# Interface substitutions in an antibody Fv against ribosomal protein uL30

The starting design was an antibody Fv that sat across a helix, strands and a loop of Acidithiobacillus uL30, a protein of the large ribosomal subunit. All structures and binding outcomes here were computed, not measured.

Target sequence: MEVTMTDRVRVTLVRSLIGVTEKHRATVRGIGLRHTWHSVERDLTPELQGMLAKVPYLLRWEVIR

Starting design: VH: QVQLVQSGAEVKKPGSSVKVSCKASGYTLTLLPLHWVRQAPGQGLEWMGEILPSYDFTDYNQRFKGRVTITADESTSTAYMELSSLRSEDTAVYYCAREGFNRSLYLDIWGQGTLVTVSS VL: DIVMTQTPLSLSVTPGQPASISCRSSQSHVGSDGNSMLHWYLQKPGQSPQLLIYEVSKRFSGVPDRFSGSGSGTDFTLKISRVEAEDVGVYYCMQMGQTPYTFGQGTKLEIK

Co-folded model of the target and the binder:
Amino acid sequence: MEVTMTDRVRVTLVRSLIGVTEKHRATVRGIGLRHTWHSVERDLTPELQGMLAKVPYLLRWEVIR
Amino acid sequence: QVQLVQSGAEVKKPGSSVKVSCKASGYTLTLLPLHWVRQAPGQGLEWMGEILPSYDFTDYNQRFKGRVTITADESTSTAYMELSSLRSEDTAVYYCAREGFNRSLYLDIWGQGTLVTVSS
Amino acid sequence: DIVMTQTPLSLSVTPGQPASISCRSSQSHVGSDGNSMLHWYLQKPGQSPQLLIYEVSKRFSGVPDRFSGSGSGTDFTLKISRVEAEDVGVYYCMQMGQTPYTFGQGTKLEIK
């Protein structure tokens, strides 16, 4: 029997925020990213999934669990 | 399955413009970054720019100083690269290349290349 | 701009022998975890470039295990443990850590 768990992901900011809309910059801050090539590890909650979908051109992410 | 098919070779005069097309199949063009890279005869590869159409995002190599414009047409699944004010040193093979999902930052699928010859 | 310098620019190898290609970047382009967006491409005669190695050492799907990559910081190496005739072409390193993305000059591999 398999127990369903929320995956963990590593999210990386891969583009400069210069010239990016304030709405998109706020989303990046909400993920926890502070500067280019900064990475955070987070649970892949519905909230995080929503943020990832808003700014895919700025992000690289992968499942780590 | 995934394919990028480019338009045919072109011969142009200095001062004119060229628009190269890149038709995508096997994936949704507008969801992934598409890059343009050129190669002068006998020379190496030079990155020109990229587009991610779903987010109205473009980025260009400043070496081209506004001479390059990259666009995409979702209805025809086709990207375009236009290079204006052509010079003889713009003679090259022009490639489109797809970046993978999630901003993978590697180019996994390349078009066949389009030779543009600029001669006076 | 980050300049990528490859050595040698030309290499002639007897089949079955190893080959090694060096790529040096003019500055580090690694992320906060030390990883580099350093890739290796092969352009066979008359063909488009094809991805061999991504992120320094990861082999792309379908690439034979005789190809390996290594390096860190500004110094990177592609090795072919036993060169085969199908390996002929021009090898390019590429950085995608910082725009404009840049390639090395290329290394032409020939069979003796």

Binder residues are marked VH or VL and numbered sequentially along each chain. In CDR-H2, VH Leu52, Tyr55 and Phe57 covered target Pro56 and Tyr57, while VH Asp59 paired with target Arg15. CDR-H3 lay against target Val14, Trp37 and Tyr57 and along target Leu59 to Trp61. The VL loops met target Trp37 and Arg60. This design was the first parent sequence, and a variant replaced its parent only when predicted to bind better.

Variant 1 was VH Leu105Ile/VL Glu55Val. The leucine had packed against target Val14 and Trp37, and the glutamate had formed a salt bridge with target Arg60. When these substitutions were introduced, predicted binding weakened, and no reliable pose emerged. Loss of the charge pair was a plausible cause, although the β-branched isoleucine may also have fitted poorly.

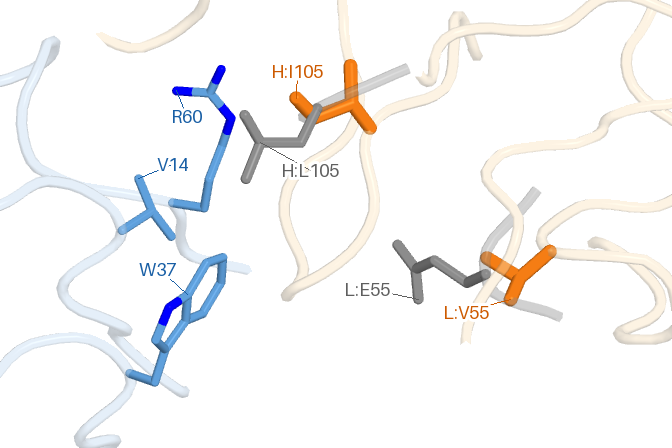
VH Leu105Ile/VL Glu55Val, with old side chains in gray, new ones in orange, and target Val14, Trp37 and Arg60 in blue. The close-ups each come from a single predicted structure, whose polar contacts are dashed; the text follows the consensus of the predictions, so the two can differ.

Variant 2 was VL Met37Asp, replacing a methionine that had rested on target Trp37 and Arg60. Modelled binding fell relative to the parent sequence, and the Fv could not be placed with confidence. Despite the nearby arginine, a short, charged aspartate probably could not replace methionine's nonpolar contact with the indole ring.

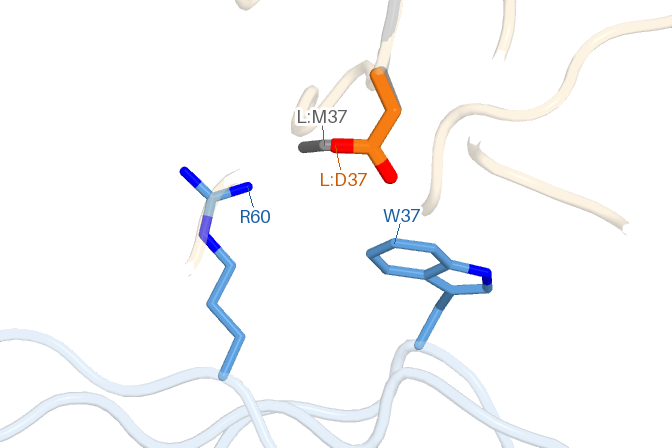
VL Met37Asp laid onto the parent pose, with target Trp37 and Arg60.

Variant 3 was VH Leu52Ile/Ser104Trp. The leucine had touched target Tyr57, and the serine backbone had hydrogen-bonded to target Arg60. Predicted affinity was reduced, and the pose was uncertain. A bulky tryptophan may have disturbed the close approach of CDR-H3, but neither substitution was tested alone.

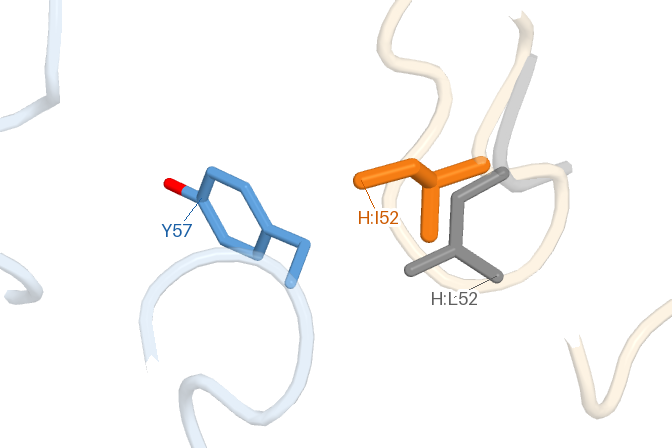
VH Leu52Ile laid onto the parent pose, with target Tyr57.

Variant 4 was VH Leu52Ile/Tyr55Phe, at positions that had contacted target Tyr57 and Pro56, respectively. With this pair in the parent sequence, computed binding weakened. There was no dependable pose to show whether the altered branching or the missing hydroxyl mattered, so the result went unexplained.

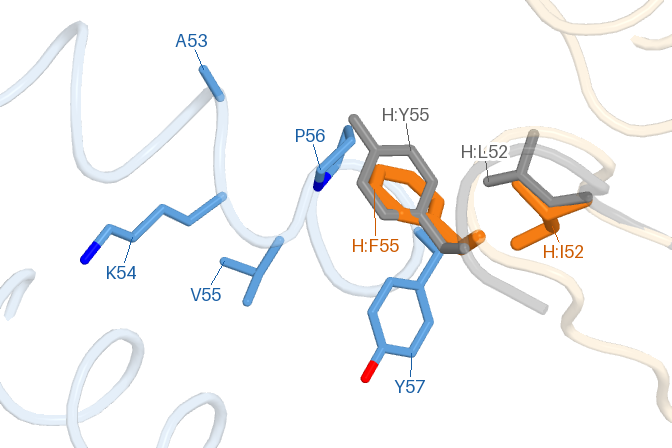
VH Leu52Ile/Tyr55Phe laid onto the parent pose, with target Ala53 through Tyr57.

Variant 5 was VH Leu52Lys/Tyr55Met, changing the same neighbors of target Tyr57 and Pro56. In the model, binding moved downward, and the new contacts could not be established. Adding a charge and removing an aromatic ring may both have been unfavorable over this largely nonpolar patch.

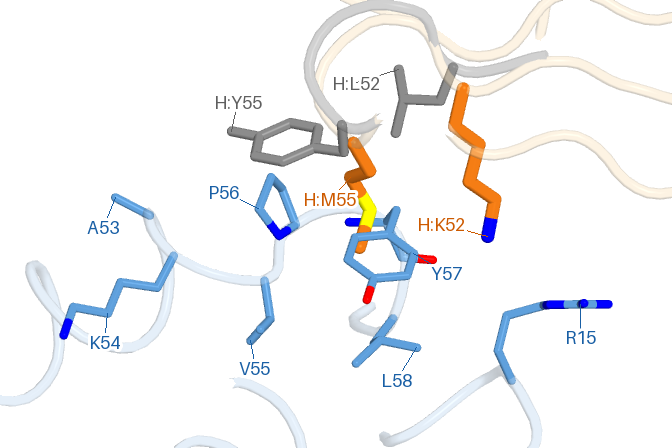
VH Leu52Lys/Tyr55Met laid onto the parent pose, with target Arg15 and Ala53 through Leu58.

Variant 6 was VH Asn102Trp/VL Met37Trp. The asparagine had hydrogen-bonded to the backbone of target Trp61, and the methionine had lain against target Trp37 and Arg60. Expected affinity was lower, with no well-defined pose. Either new indole could have crowded the interface.

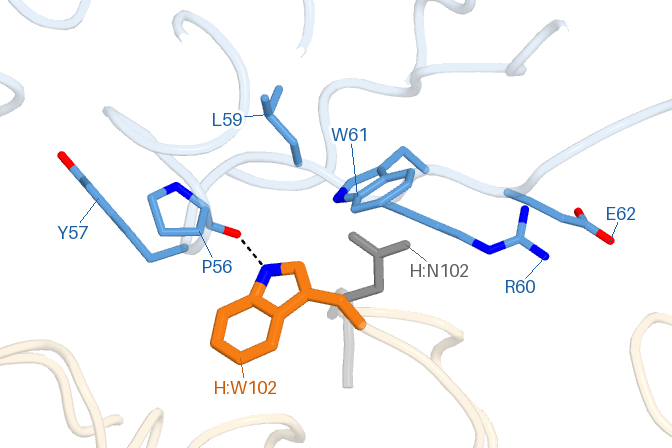
VH Asn102Trp with target Pro56, Tyr57 and Leu59 through Glu62.

Variant 7 was VH Tyr55Ile/Asn102Asp. The tyrosine had covered target Pro56, and the asparagine had bonded to the target Trp61 backbone. Introducing both weakened predicted binding and left the placement uncertain. Isoleucine lacks a flat face to lay against proline, and aspartate cannot donate a side-chain hydrogen bond as asparagine can, so either might have contributed.

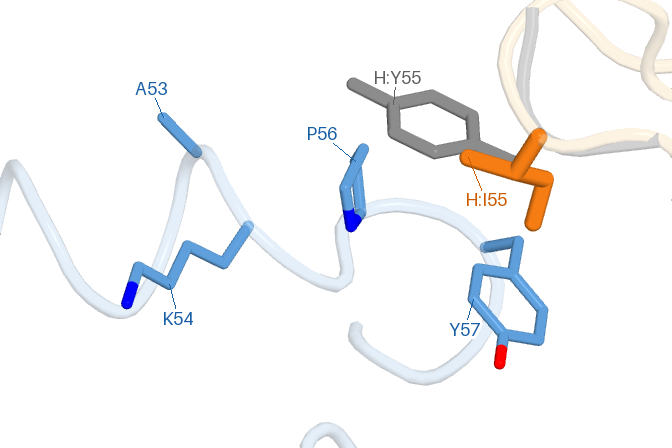
VH Tyr55Ile laid onto the parent pose, with target Ala53, Lys54, Pro56 and Tyr57.

Variant 8 was VL Gly97Phe in CDR-L3, where the glycine had made a backbone hydrogen bond to target Trp37. Modelled binding rose, and this variant became the parent sequence. Phenylalanine kept the hydrogen bond and also packed against that tryptophan. The gain most likely came from adding nonpolar contact where glycine had offered no side chain.

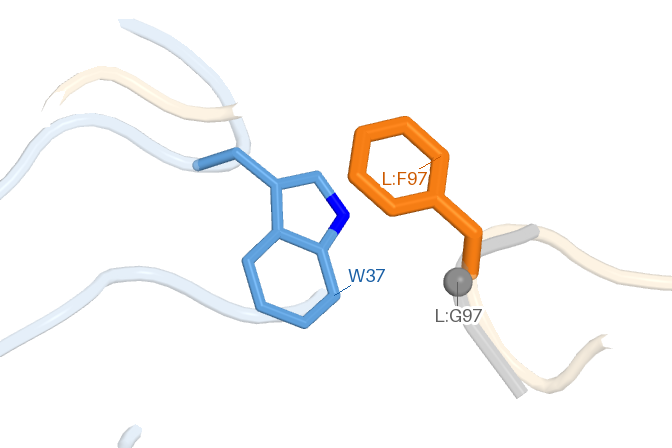
VL Gly97Phe with target Trp37.

Variant 9 was VL Phe97Trp. The phenylalanine had engaged target Trp37 through both its ring and its backbone. Predicted affinity was about the same, so the parent was kept. Tryptophan made the same contacts, suggesting that the smaller ring already covered the useful surface.

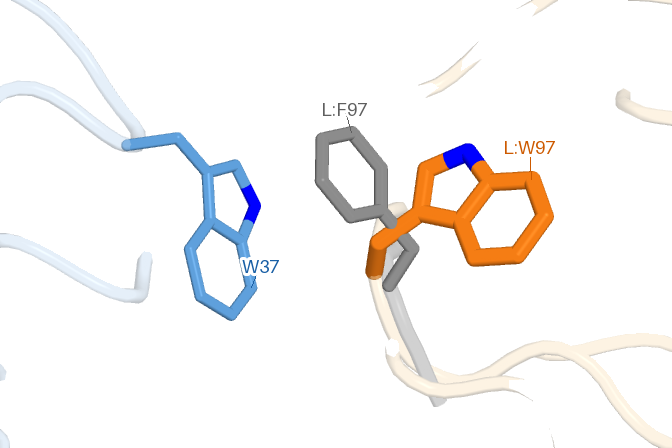
VL Phe97Trp with target Trp37.

Variant 10 was VH Asn102Leu, replacing the amide that had bonded to the target Trp61 backbone. When it was introduced, computed binding was essentially unchanged, and it was not carried forward. Leucine settled against target Pro56 and Tyr57, while VH Arg103 lost a hydrogen bond to the target Tyr57 backbone. The added packing may have roughly offset the lost polar contacts.

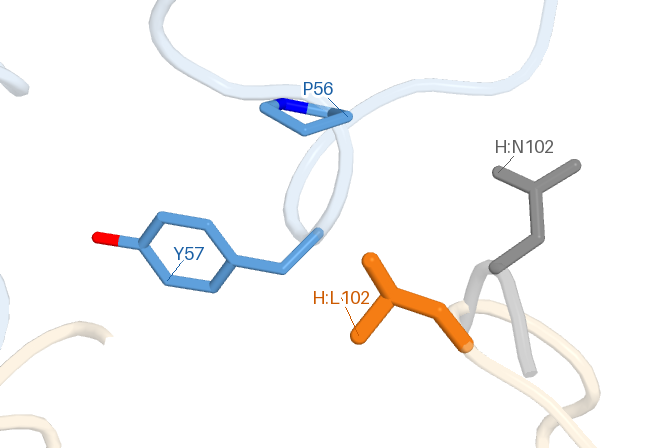
VH Asn102Leu, with the parent laid onto the new pose beside target Pro56 and Tyr57.

Variant 11 was VH Pro33Phe/VH Thr58Ile/VL Met37Glu. Neither VH residue had touched the target consistently, whereas the methionine had contacted target Trp37 and Arg60. Modelled binding dropped far below that of the parent, with no trustworthy pose. As in variant 2, an acid beside target Trp37 was a likely liability, though this combination could not isolate it.

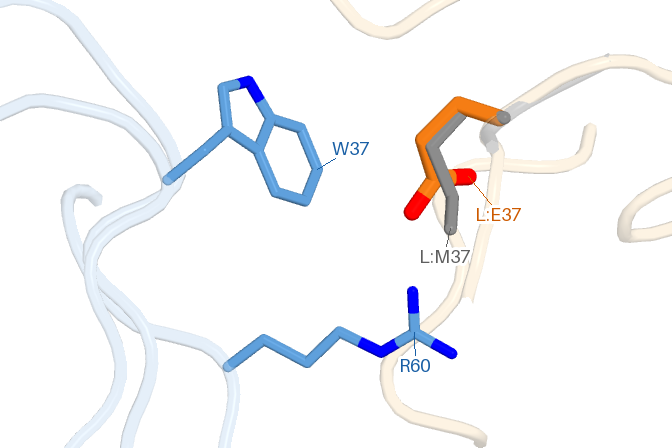
VL Met37Glu laid onto the parent pose, with target Trp37 and Arg60.

Variant 12 was VH Pro33Phe/Leu52Ile/Arg103Pro. VH Pro33 had made no lasting contact, and the leucine had touched target Tyr57. The arginine had lain across target Val14, Tyr57 and Leu59 and bonded to that tyrosine's backbone. Predicted affinity improved, and all three substitutions entered the parent sequence. Each new residue packed against target Tyr57, and VH Phe33 also met target Arg15. That arginine gained a salt bridge with VH Glu99 and lost the one with VH Asp59. VH Phe57 exchanged target Arg15 for Val20, and VH Asn102 lost its bond to target Trp61. A better nonpolar enclosure of target Tyr57 may have outweighed the losses, but no single substitution could be credited.

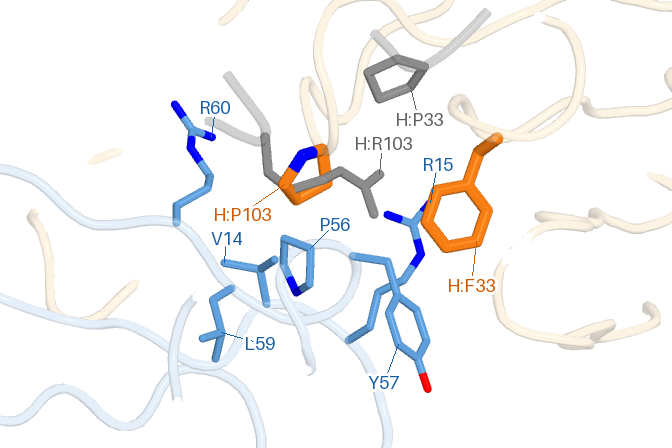
VH Pro33Phe/Arg103Pro with target Val14, Arg15, Pro56, Tyr57, Leu59 and Arg60.

Variant 13 was VL Ser32Leu/Asn35Pro in CDR-L1. The serine had hydrogen-bonded to the backbones of target Trp37 and Ser39 and to the latter's side chain, while the asparagine had grazed target Arg60. Adding the pair left predicted binding much the same, and the parent stayed. Leucine leaned on target Trp37, and proline brushed target Trp37 and Arg60. VL Asp33 gained hydrogen bonds to the target Trp37 and Ser39 backbones and contact with target His38, but VL Phe97 lost its packing on target Trp37. The gains and losses apparently balanced.

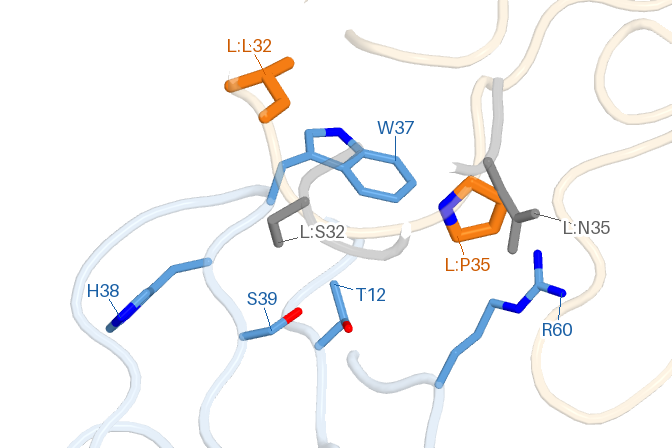
VL Ser32Leu/Asn35Pro with target Thr12, Trp37, His38, Ser39 and Arg60.

Variant 14 was VH Pro103Gln/VL Ser32Leu. The proline had rested on target Tyr57, and the serine had bonded to target Trp37 and Ser39. Modelled binding moved neither up nor down, so neither substitution was kept. Glutamine reached target Val14, Tyr57 and Leu59. Its backbone and that of VH Ser104 bonded to target Arg60, which VL Met37 touched again. The leucine made no steady contact, so losing the serine's bonds may have cancelled these gains.

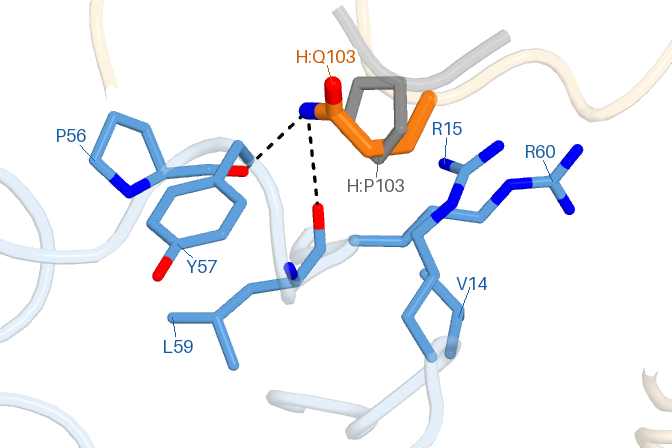
VH Pro103Gln with target Val14, Arg15, Pro56, Tyr57, Leu59 and Arg60.

Variant 15 was VH Ile52Leu/VH Glu99Ile/VL Phe97Leu. The isoleucine had touched target Tyr57, the glutamate had paired with target Arg15, and the phenylalanine had packed against and bonded to target Trp37. Computed affinity was greatly reduced, and no credible pose was found. Losing the salt bridge and the aromatic ring seemed likelier causes than restoring the original VH leucine, although the effects were not separated.

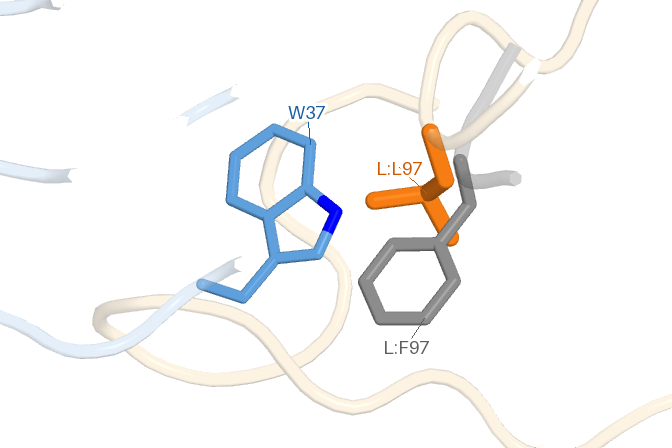
VL Phe97Leu with target Trp37.

Variant 16 was VL Ser32Gly/Asn35Arg. The serine had hydrogen-bonded to target Trp37 and Ser39, and the asparagine had only skimmed target Arg60. When both were introduced, predicted binding improved, making this the parent sequence. Glycine formed a backbone-to-backbone hydrogen bond with target Trp37, and the VL Asp33 backbone bonded to target Ser39. The new arginine made a salt bridge with target Glu62, although it sat near the like-charged target Arg60. The charge pair, a loop better able to approach the target backbone, or both may have supplied the gain.

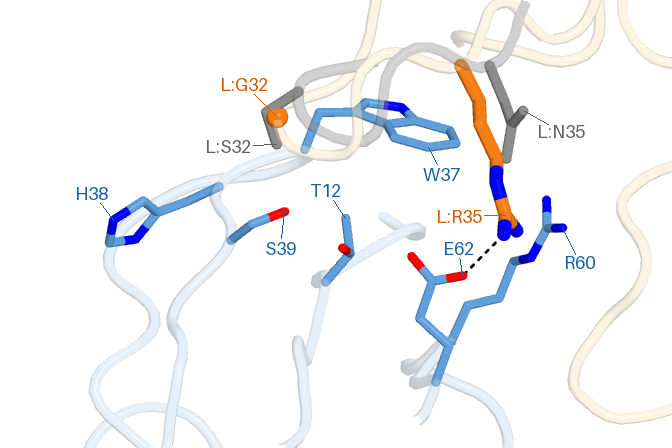
VL Ser32Gly/Asn35Arg with target Thr12, Trp37, His38, Ser39, Arg60 and Glu62.

Variant 17 was VL Met37Glu, replacing a methionine that in this parent lay against target Trp37. Modelled binding fell sharply, and the pose became unreliable. Here the substitution stood alone, supporting the inference from variants 2 and 11 that a carboxylate was a poor replacement for nonpolar packing beside the indole.

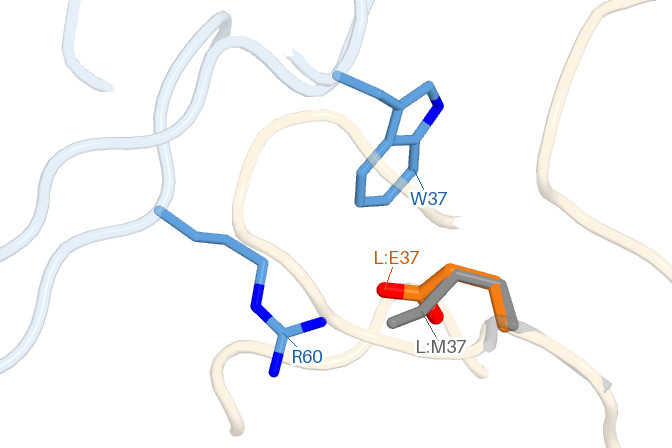
VL Met37Glu laid onto the parent pose, with target Trp37 and Arg60.

The best design overall was variant 16, carrying VH Pro33Phe/Leu52Ile/Arg103Pro and VL Ser32Gly/Asn35Arg/Gly97Phe. It was predicted to bind far better than the starting design, and its interface was modelled with moderate confidence.

Final design: VH: QVQLVQSGAEVKKPGSSVKVSCKASGYTLTLLFLHWVRQAPGQGLEWMGEIIPSYDFTDYNQRFKGRVTITADESTSTAYMELSSLRSEDTAVYYCAREGFNPSLYLDIWGQGTLVTVSS VL: DIVMTQTPLSLSVTPGQPASISCRSSQSHVGGDGRSMLHWYLQKPGQSPQLLIYEVSKRFSGVPDRFSGSGSGTDFTLKISRVEAEDVGVYYCMQMFQTPYTFGQGTKLEIK

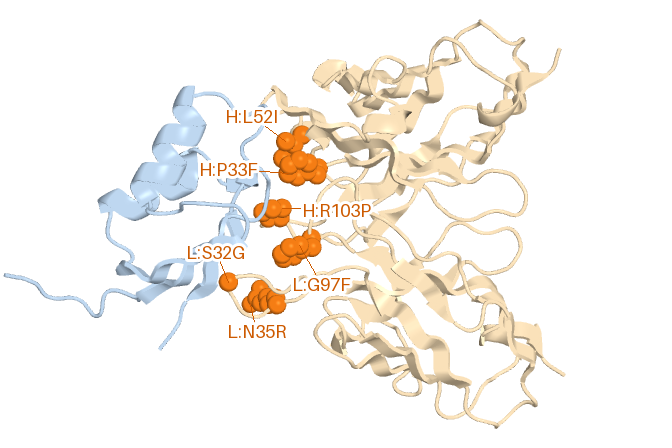
The whole final complex, with the target in pale blue, the binder in pale orange, and side chains that differ from the start as orange spheres.

The predictions favored nonpolar cover for target Trp37 and Tyr57. VH Leu105, VL Met37 and VL Phe97 surrounded the tryptophan. An aromatic ring at VL 97 was the only gain traced to a single substitution, and phenylalanine and tryptophan served about equally. VH Phe33, Ile52, Tyr55, Phe57 and Pro103 surrounded the tyrosine, although VH 103 and neighboring VH 102 tolerated some variation.

Around these patches, the predictions favored complementary charges: VH Glu50 and Glu99 for target Arg15, VL Glu55 for target Arg60, and VL Arg35 for target Glu62. The backbones of VL Gly32 and Asp33 added hydrogen bonds to target Trp37 and Ser39.

The clearest thing to avoid was an acid at VL 37. Variants that removed VH Glu99 or VL Glu55, replaced VH Tyr55, or put lysine at VH 52 or tryptophan at VH 102, VH 104 or VL 37 also had weaker predicted binding, but those cautions rested only on combined substitutions.